Researcher: The target is a bacterial transposase family protein: MNQSLLYHAFGVREGYDYVRTEYHHGTVEFHLAVQSRLLICPHCEGRDVIRRGKRFRRIQTVPIGLKPVFLVTEVPRCQCRQCGQVFEVAPLLPRPMSTTPNG

The starting nanobody is: QVQLVESGGGLVQAGGSLRLSCAASGSISSIINMGWYRQAPGKQRELVAAIDDDGDTYYADSVKGRFTISRDNAKNTVYLQMNSLKPGDTAVYYCNLNQEYGGKFYNYWGQGTQVTVSS

Predicted complex (target, then binder):
């Protein structure tokens, strides 16, 4: 999966890498990893952080034919070595797909 | 608000042991982790050890094998067992707590307890 296709067709912003595609029960999942350059402490803006786990976020994007498509990205949990702040990296991905574009 | 009260610091000879305690009180919601930082005079504060809500631990390389962090979830208390103490462990030790409330993470510090290791 090339980065330009992810950006232009599926709304993936810079700072995410394609990992793999999975197919489950008529759905398509694009699995993404966050680049380490996005791991910045929101309190002190430091980059000296450690990873303290992760969770995954599943965001619907445009379908491929009749198949629903989801972006699945890790959301790392980090702790700053300087100020102690725990944070999760906010996803820079599109909003979930909706039939009402003004929300 | 959350308050953190450290105890257990003091003066000890090299090779000795101390056990630090930190009790959290106040508006406690969902504790994410607790831990210990230390700061020696003229040095930057450094992370010593941390323990997450699932029991996963982190240790600085300088203390691995000598220090053990543990937690009593019922008492919202974290402990640091410090064995084989060295003069280089002399510092103010600060308790740190992170919790989640309303989808946001909040970080709290204690006032610190002095540990002095004499040669």
């Amino acid at each position: 999966m090339n980065q330009s296709l992810l950006y232009h067709a599926f709304g993936v912003r810079e700072g995410y890498d394609y990992v793999r595609t999975e197919y489950h029960h008529g759905t398509v999942e694009f699995h993404l990893a966050v680049q380490s350059r996005l791991l910045i402490c929101p309190h002190c803006e430091g980059r000296d952080v450690i990873r303290r786990g992760k969770r995954f976020r599943r965001i619907q994007t445009v379908p491929i034919g009749l198949k629903p498509v989801f972006l699945v990205t890790e959301v790392p949990r980090c702790q700053c070595r300087q100020c102690g702040q725990v944070f999760e990296v906010a996803p820079l991905l599109p909003r979930p797909m909706s039939t009402t574009p003004n929300g | 608000q959350v308050q953190l009260v450290e105890s257990g610091g003091g003066l000890v000879q090299a090779g000795g042991s101390l056990r630090l305690s930190c009790a959290a009180s106040g508006s406690i919601s969902s504790i994410i982790n607790m831990g210990w930082y230390r700061q020696a005079p003229g040095k930057q504060r450094e992370l010593v050890a941390a323990i997450d809500d699932d029991g996963d631990t982190y240790y600085a390389d300088s203390v691995k094998g000598r220090f053990t962090i543990s937690r009593d979830n019922a008492k919202n208390t974290v402990y640091l067992q410090m064995n084989s103490l060295k003069p280089g462990d002399t510092a103010v030790y600060y308790c740190n707590l992170n919790q989640e409330y309303g989808g946001k993470f909040y970080n709290y510090w204690g006032q610190g307890t002095q540990v002095t290791v004499s040669s």

Modeller: All structures and outcomes here are computed, with no experimental measurements behind them.

Researcher: Numbering each chain sequentially, what would you expect from changing the binder's asparagine 96 to histidine?

Modeller: Expect weaker binding, so the starting design stays the incumbent. In CDR3, Asn96 only grazes the target, whereas histidine rests against target Gly84. Binder Tyr37 loses its packing there, and hydrogen bonds to target Arg52 and Arg81 disappear. Despite some new contacts, the ring may unsettle the fit.

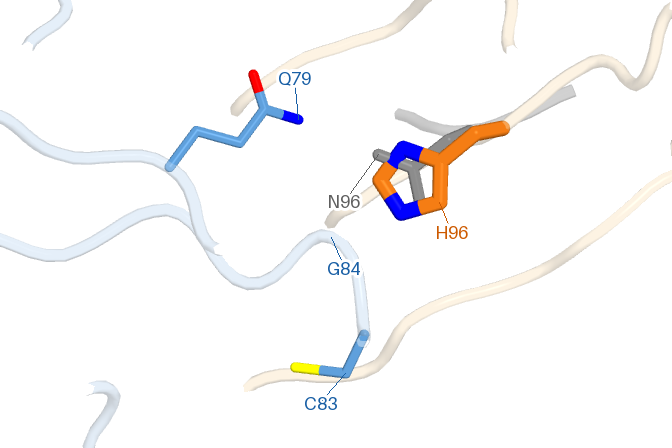
Asparagine 96 to histidine beside target Gln79, Cys83 and Gly84, with the old side chain gray, the new orange and target residues blue. Only one of the repeated predictions is pictured each time, with dashes for its possible hydrogen bonds; the text follows the consensus of the predictions, so the two can differ.

Researcher: Does combining tyrosine 58 to leucine, asparagine 98 to aspartate, phenylalanine 105 to tyrosine and tyrosine 106 to asparagine improve binding?

Modeller: No, predicted binding is far worse, with no reliable pose. In the incumbent, Tyr58 hydrogen-bonds to target Arg81, Asn98 bonds to the target backbone at Gly84 and Val86, and Phe105 lies across target Arg77, Val86, Phe87 and Glu88. Disturbing any of these could matter.

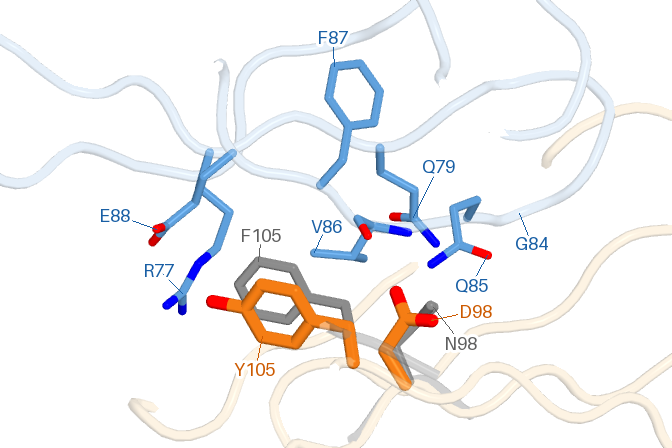
Phenylalanine 105 to tyrosine and asparagine 98 to aspartate, overlaid on the earlier pose near target Arg77 and Gly84 through Glu88.

Researcher: Does asparagine 33 to serine make binding tighter or looser?

Modeller: Tighter in the prediction, making this the incumbent. This CDR1 residue switches its hydrogen bond from target Gln79 to Arg52, while binder Asn96 picks up Gln79 and binder Leu47 meets target Ile50. A shorter side chain may fit better, but binder Asp52 and Asp56 lose their salt bridges to Arg52, so the contacts explain the gain only partly.

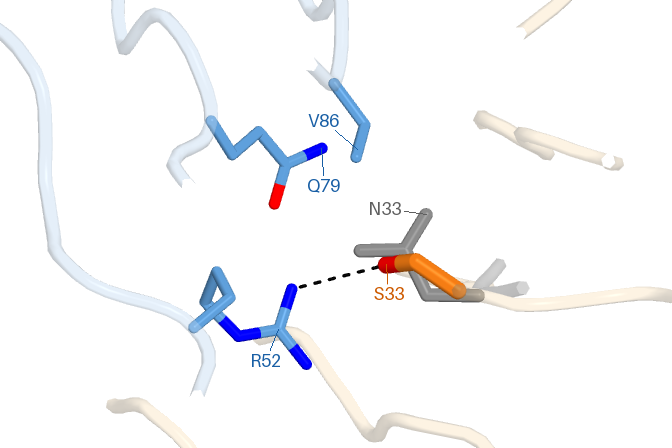
Asparagine 33 to serine beside target Arg52, Gln79 and Val86.

Researcher: Do aspartate 53 to glutamate, aspartate 56 to glutamine, tyrosine 58 to aspartate and asparagine 107 to leucine together make a better binder?

Modeller: Yes, as modelled, and all four carry forward. In CDR2, the longer Glu53 forms a salt bridge with target Arg77, which aspartate hardly reaches. Asp58 replaces tyrosine's hydrogen bond to target Arg81 with a salt bridge, while position 56 stays in light contact. In CDR3, Leu107 gives up a bond to the target's Cys83 backbone but still packs against Gly84 and Gln85. Charge pairing plausibly helps, though this round isolates no substitution.

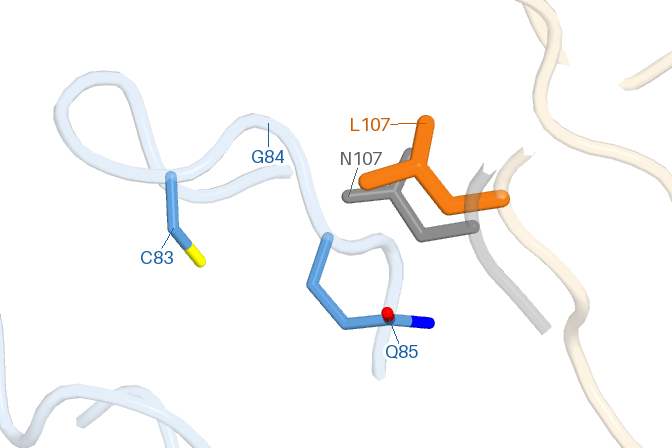
Asparagine 107 to leucine beside target Cys83, Gly84 and Gln85.

Researcher: Should serine 33 to asparagine, aspartate 58 to methionine, asparagine 98 to leucine and tyrosine 106 to glutamine jointly count as a gain?

Modeller: No, they bring a large predicted loss, and no dependable complex emerges. Methionine cannot keep the salt bridge to target Arg81, and leucine's side chain cannot hydrogen-bond to the target backbone. Either could contribute.

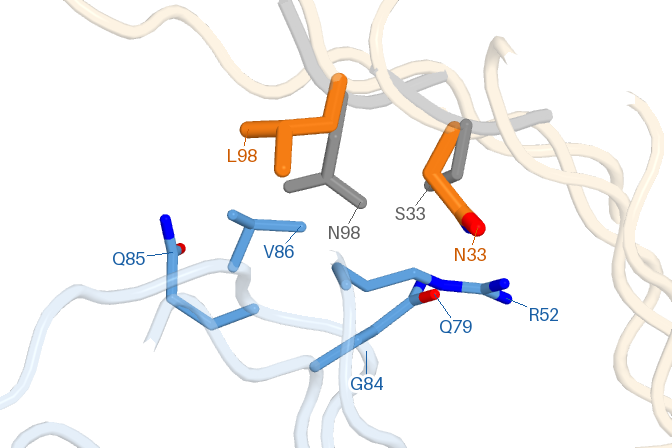
Asparagine 98 to leucine and serine 33 to asparagine, overlaid on the earlier pose near target Arg52, Gln79, Gly84 and Val86.

Researcher: Sort serine 33 to threonine into stronger, weaker or unchanged.

Modeller: Stronger by prediction, and it becomes the incumbent. Serine by now hydrogen-bonds to target Gln79. Threonine keeps that bond and adds packing against target Arg52 and Gln79, suggesting that its extra methyl fills a small gap. Binder Gln56 also gains hydrogen bonds to target Arg51 and Arg52, and binder Phe105 a backbone bond to target Gln85.

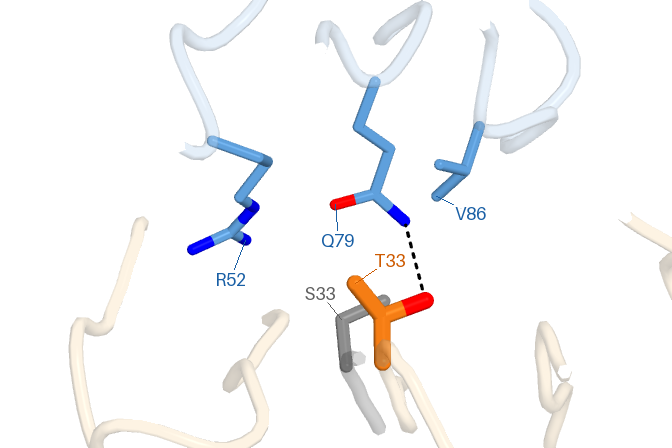
Serine 33 to threonine beside target Arg52, Gln79 and Val86.

Researcher: What would you expect from threonine 33 to glycine, glutamate 53 to proline, asparagine 98 to tyrosine and leucine 107 to tryptophan?

Modeller: Expect much weaker binding. The binder cannot be placed with confidence, so the cause is uncertain. Glycine and proline remove the groups that engage target Gln79 and Arg77, and two large rings may crowd the target around Gly84.

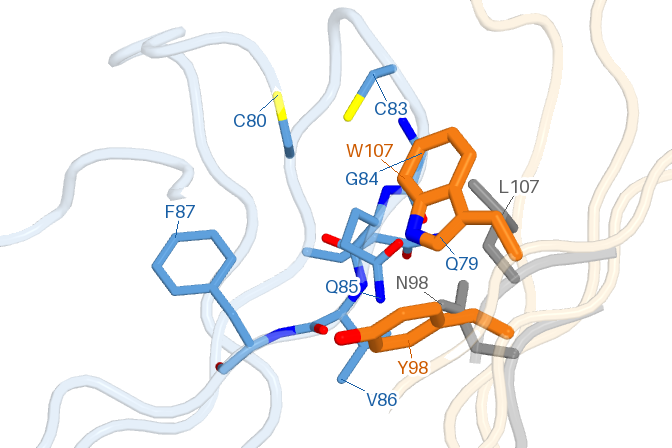
Leucine 107 to tryptophan and asparagine 98 to tyrosine, overlaid on the earlier pose near target Cys83 through Phe87.

Researcher: Does glutamine 56 to arginine improve binding?

Modeller: No, it is predicted to be roughly neutral, so Gln56 stays. The bond to the target's Arg51 backbone goes, but the one to target Arg52 survives. That bond uses the binder's main chain, which may explain the tolerance.

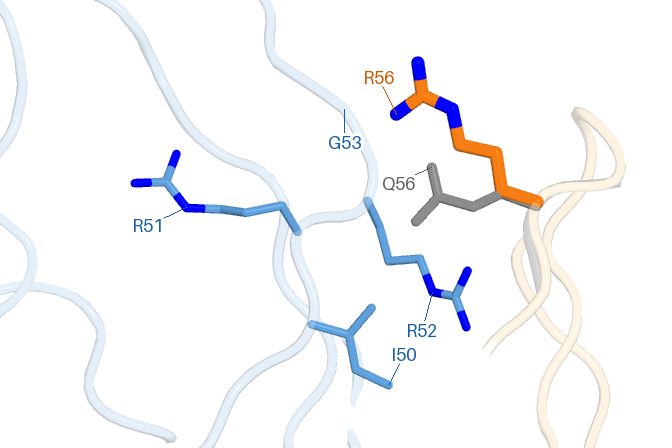
Glutamine 56 to arginine beside target Ile50, Arg51 and Arg52.

Researcher: With isoleucine 32 to threonine, is binding tighter or looser?

Modeller: Neither, as computed, and Ile32 stays. This CDR1 isoleucine leans on target Arg77 and Val86, whereas threonine only brushes them, so that packing apparently contributes little.

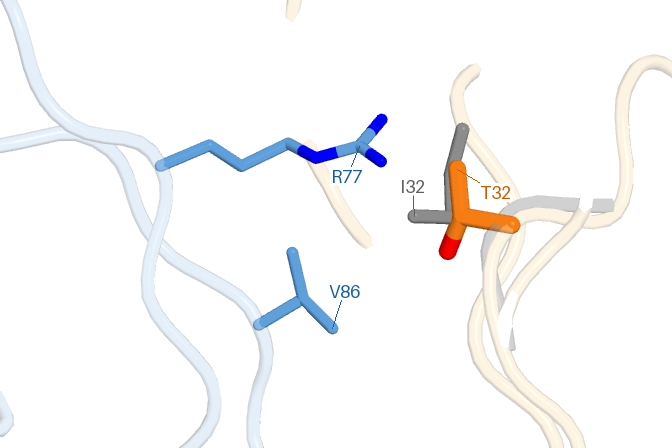
Isoleucine 32 to threonine beside target Arg77 and Val86.

Researcher: Do aspartate 52 to glutamate, aspartate 58 to serine, phenylalanine 105 to leucine and tyrosine 106 to tryptophan make a better binder?

Modeller: No, a far worse one by prediction, without a trustworthy pose. Serine removes the charge facing target Arg81, leucine removes the ring lying over target Val86 and Phe87, and glutamate lengthens the acid paired with target Arg52. Their effects cannot be separated.

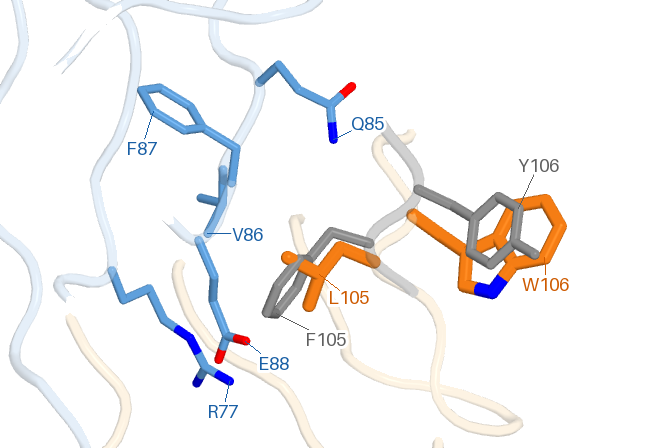
Phenylalanine 105 to leucine and tyrosine 106 to tryptophan near target Arg77 and Gln85 through Glu88.

Researcher: Is the combination of isoleucine 32 to valine, alanine 50 to lysine, isoleucine 51 to threonine and aspartate 52 to asparagine a gain?

Modeller: No, predicted binding falls sharply, and the binder's placement is unresolved. Lysine adds positive charge near target Arg52 just as asparagine removes that arginine's acidic partner, so repulsion is one possible cause.

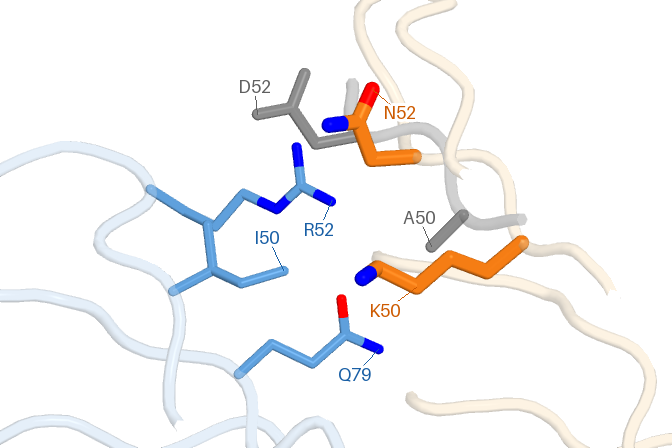
Alanine 50 to lysine and aspartate 52 to asparagine near target Ile50, Arg52 and Gln79.

Researcher: How would you classify glutamate 53 to leucine, asparagine 98 to aspartate, tyrosine 106 to phenylalanine and leucine 107 to phenylalanine together?

Modeller: As a much weaker predicted binder, with no convincing pose. Leucine cannot pair with target Arg77, and aspartate lacks asparagine's hydrogen-bond donor, though the phenylalanines could also matter.

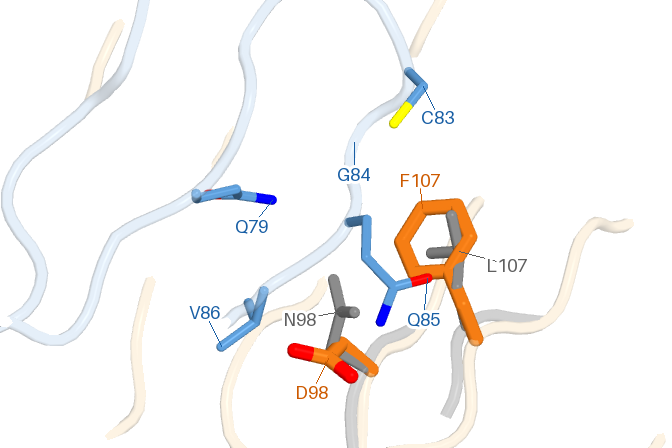
Asparagine 98 to aspartate and leucine 107 to phenylalanine, overlaid on the earlier pose near target Cys83 through Val86.

Researcher: What would you expect from aspartate 52 to asparagine alone?

Modeller: Expect weaker binding. Asparagine still sits against target Arg52, but the salt bridge is gone, as is binder Thr33's packing on that arginine. Since the two side chains are similar in shape, charge probably makes the difference.

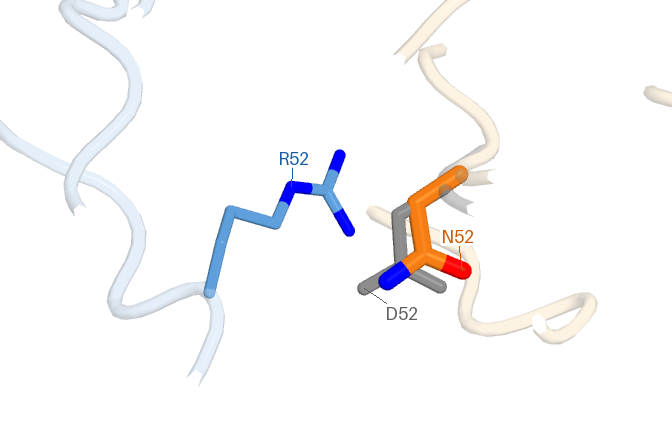
Aspartate 52 to asparagine beside target Arg52.

Researcher: Does asparagine 98 to aspartate alone improve binding?

Modeller: No, it worsens predicted binding. Contact with target Val86 persists, but the bond to the target's Gly84 backbone is lost, probably because an amide can donate a hydrogen to a carbonyl and a carboxylate cannot.

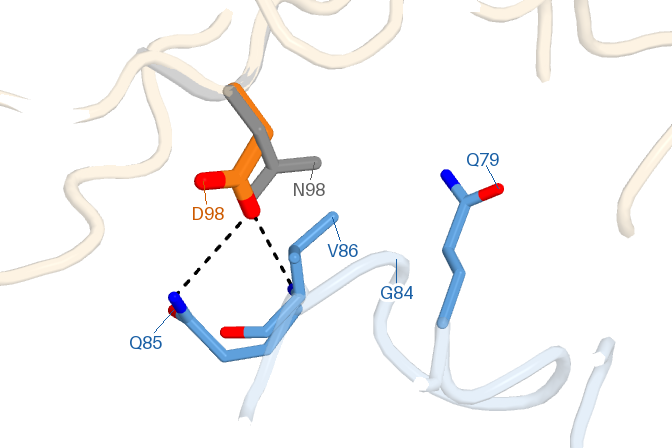
Asparagine 98 to aspartate beside target Gly84, Gln85 and Val86.

Researcher: Does aspartate 58 to glutamate tighten or loosen binding?

Modeller: Neither; modelled binding is about the same, so Asp58 stays. Both acids touch target Ile50 and form a salt bridge with target Arg81, whose flexibility may accommodate either length.

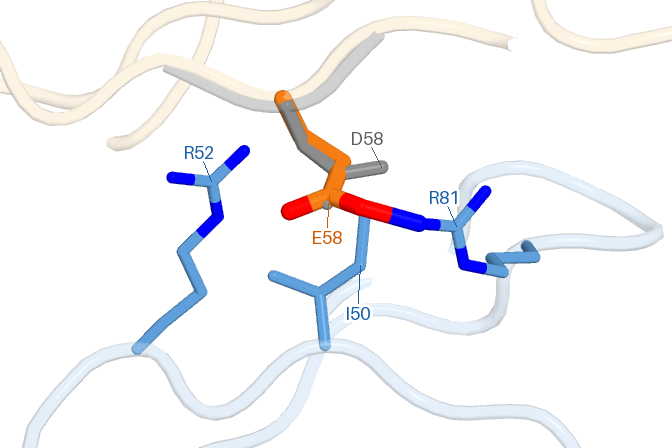
Aspartate 58 to glutamate beside target Ile50, Arg52 and Arg81.

Researcher: Does threonine 33 to tryptophan make a better binder?

Modeller: No, a far worse one in the prediction. Tryptophan spreads over target Ile50, Arg52, Gln79 and Val86 but loses the Gln79 hydrogen bond. The binder's framework Tyr37 also loses its hold on target Cys80 and Arg81, suggesting that the bulky ring wedges the surfaces apart.

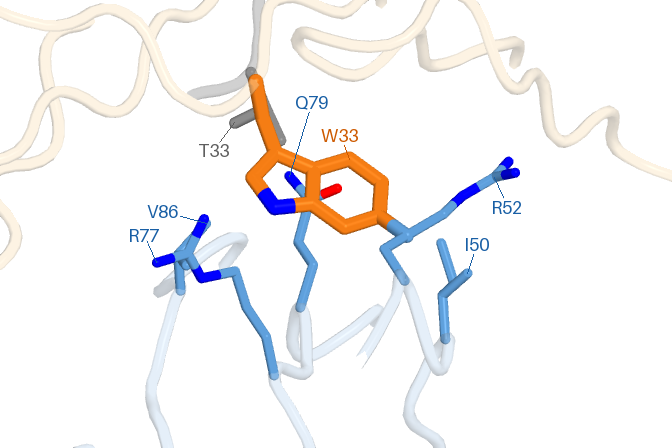
Threonine 33 to tryptophan among target Ile50, Arg52, Gln79 and Val86.

Researcher: Which design is best overall?

Modeller: The incumbent from round six, predicted to bind far better than the start. It carries Thr33, Glu53, Gln56, Asp58 and Leu107: QVQLVESGGGLVQAGGSLRLSCAASGSISSIITMGWYRQAPGKQRELVAAIDEDGQTDYADSVKGRFTISRDNAKNTVYLQMNSLKPGDTAVYYCNLNQEYGGKFYLYWGQGTQVTVSS

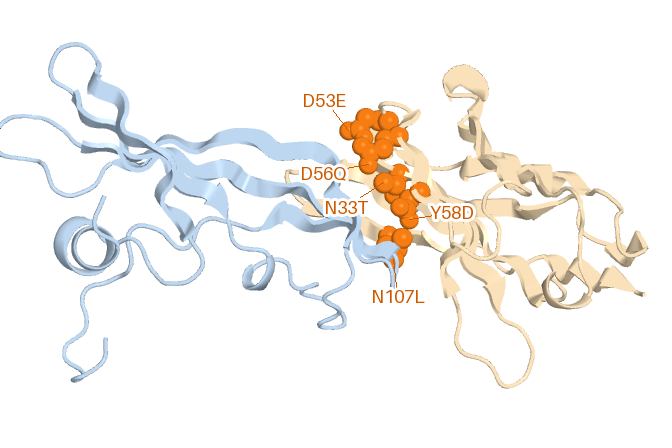
The final complex, with the target pale blue, the binder pale orange and side chains that differ from the start as orange spheres.

Researcher: What does this target want from a binder?

Modeller: The predictions favor acids facing its arginines: binder Asp52 for Arg52, Glu53 for Arg77, and either acid at 58 for Arg81, although only position 52 has its charge tested alone. At binder position 33 they favor a small hydroxyl side chain, preferably threonine, beside target Gln79.

Binder Tyr37 and Asn98 hydrogen-bond to the target's backbone, with an amide preferred over an acid at 98. Binder Phe105 and Leu107 supply hydrophobic packing, though neither is varied alone, while positions 32 and 56 allow some latitude. The predictions argue against bulk at 33, histidine at 96 and removing the charge at 52.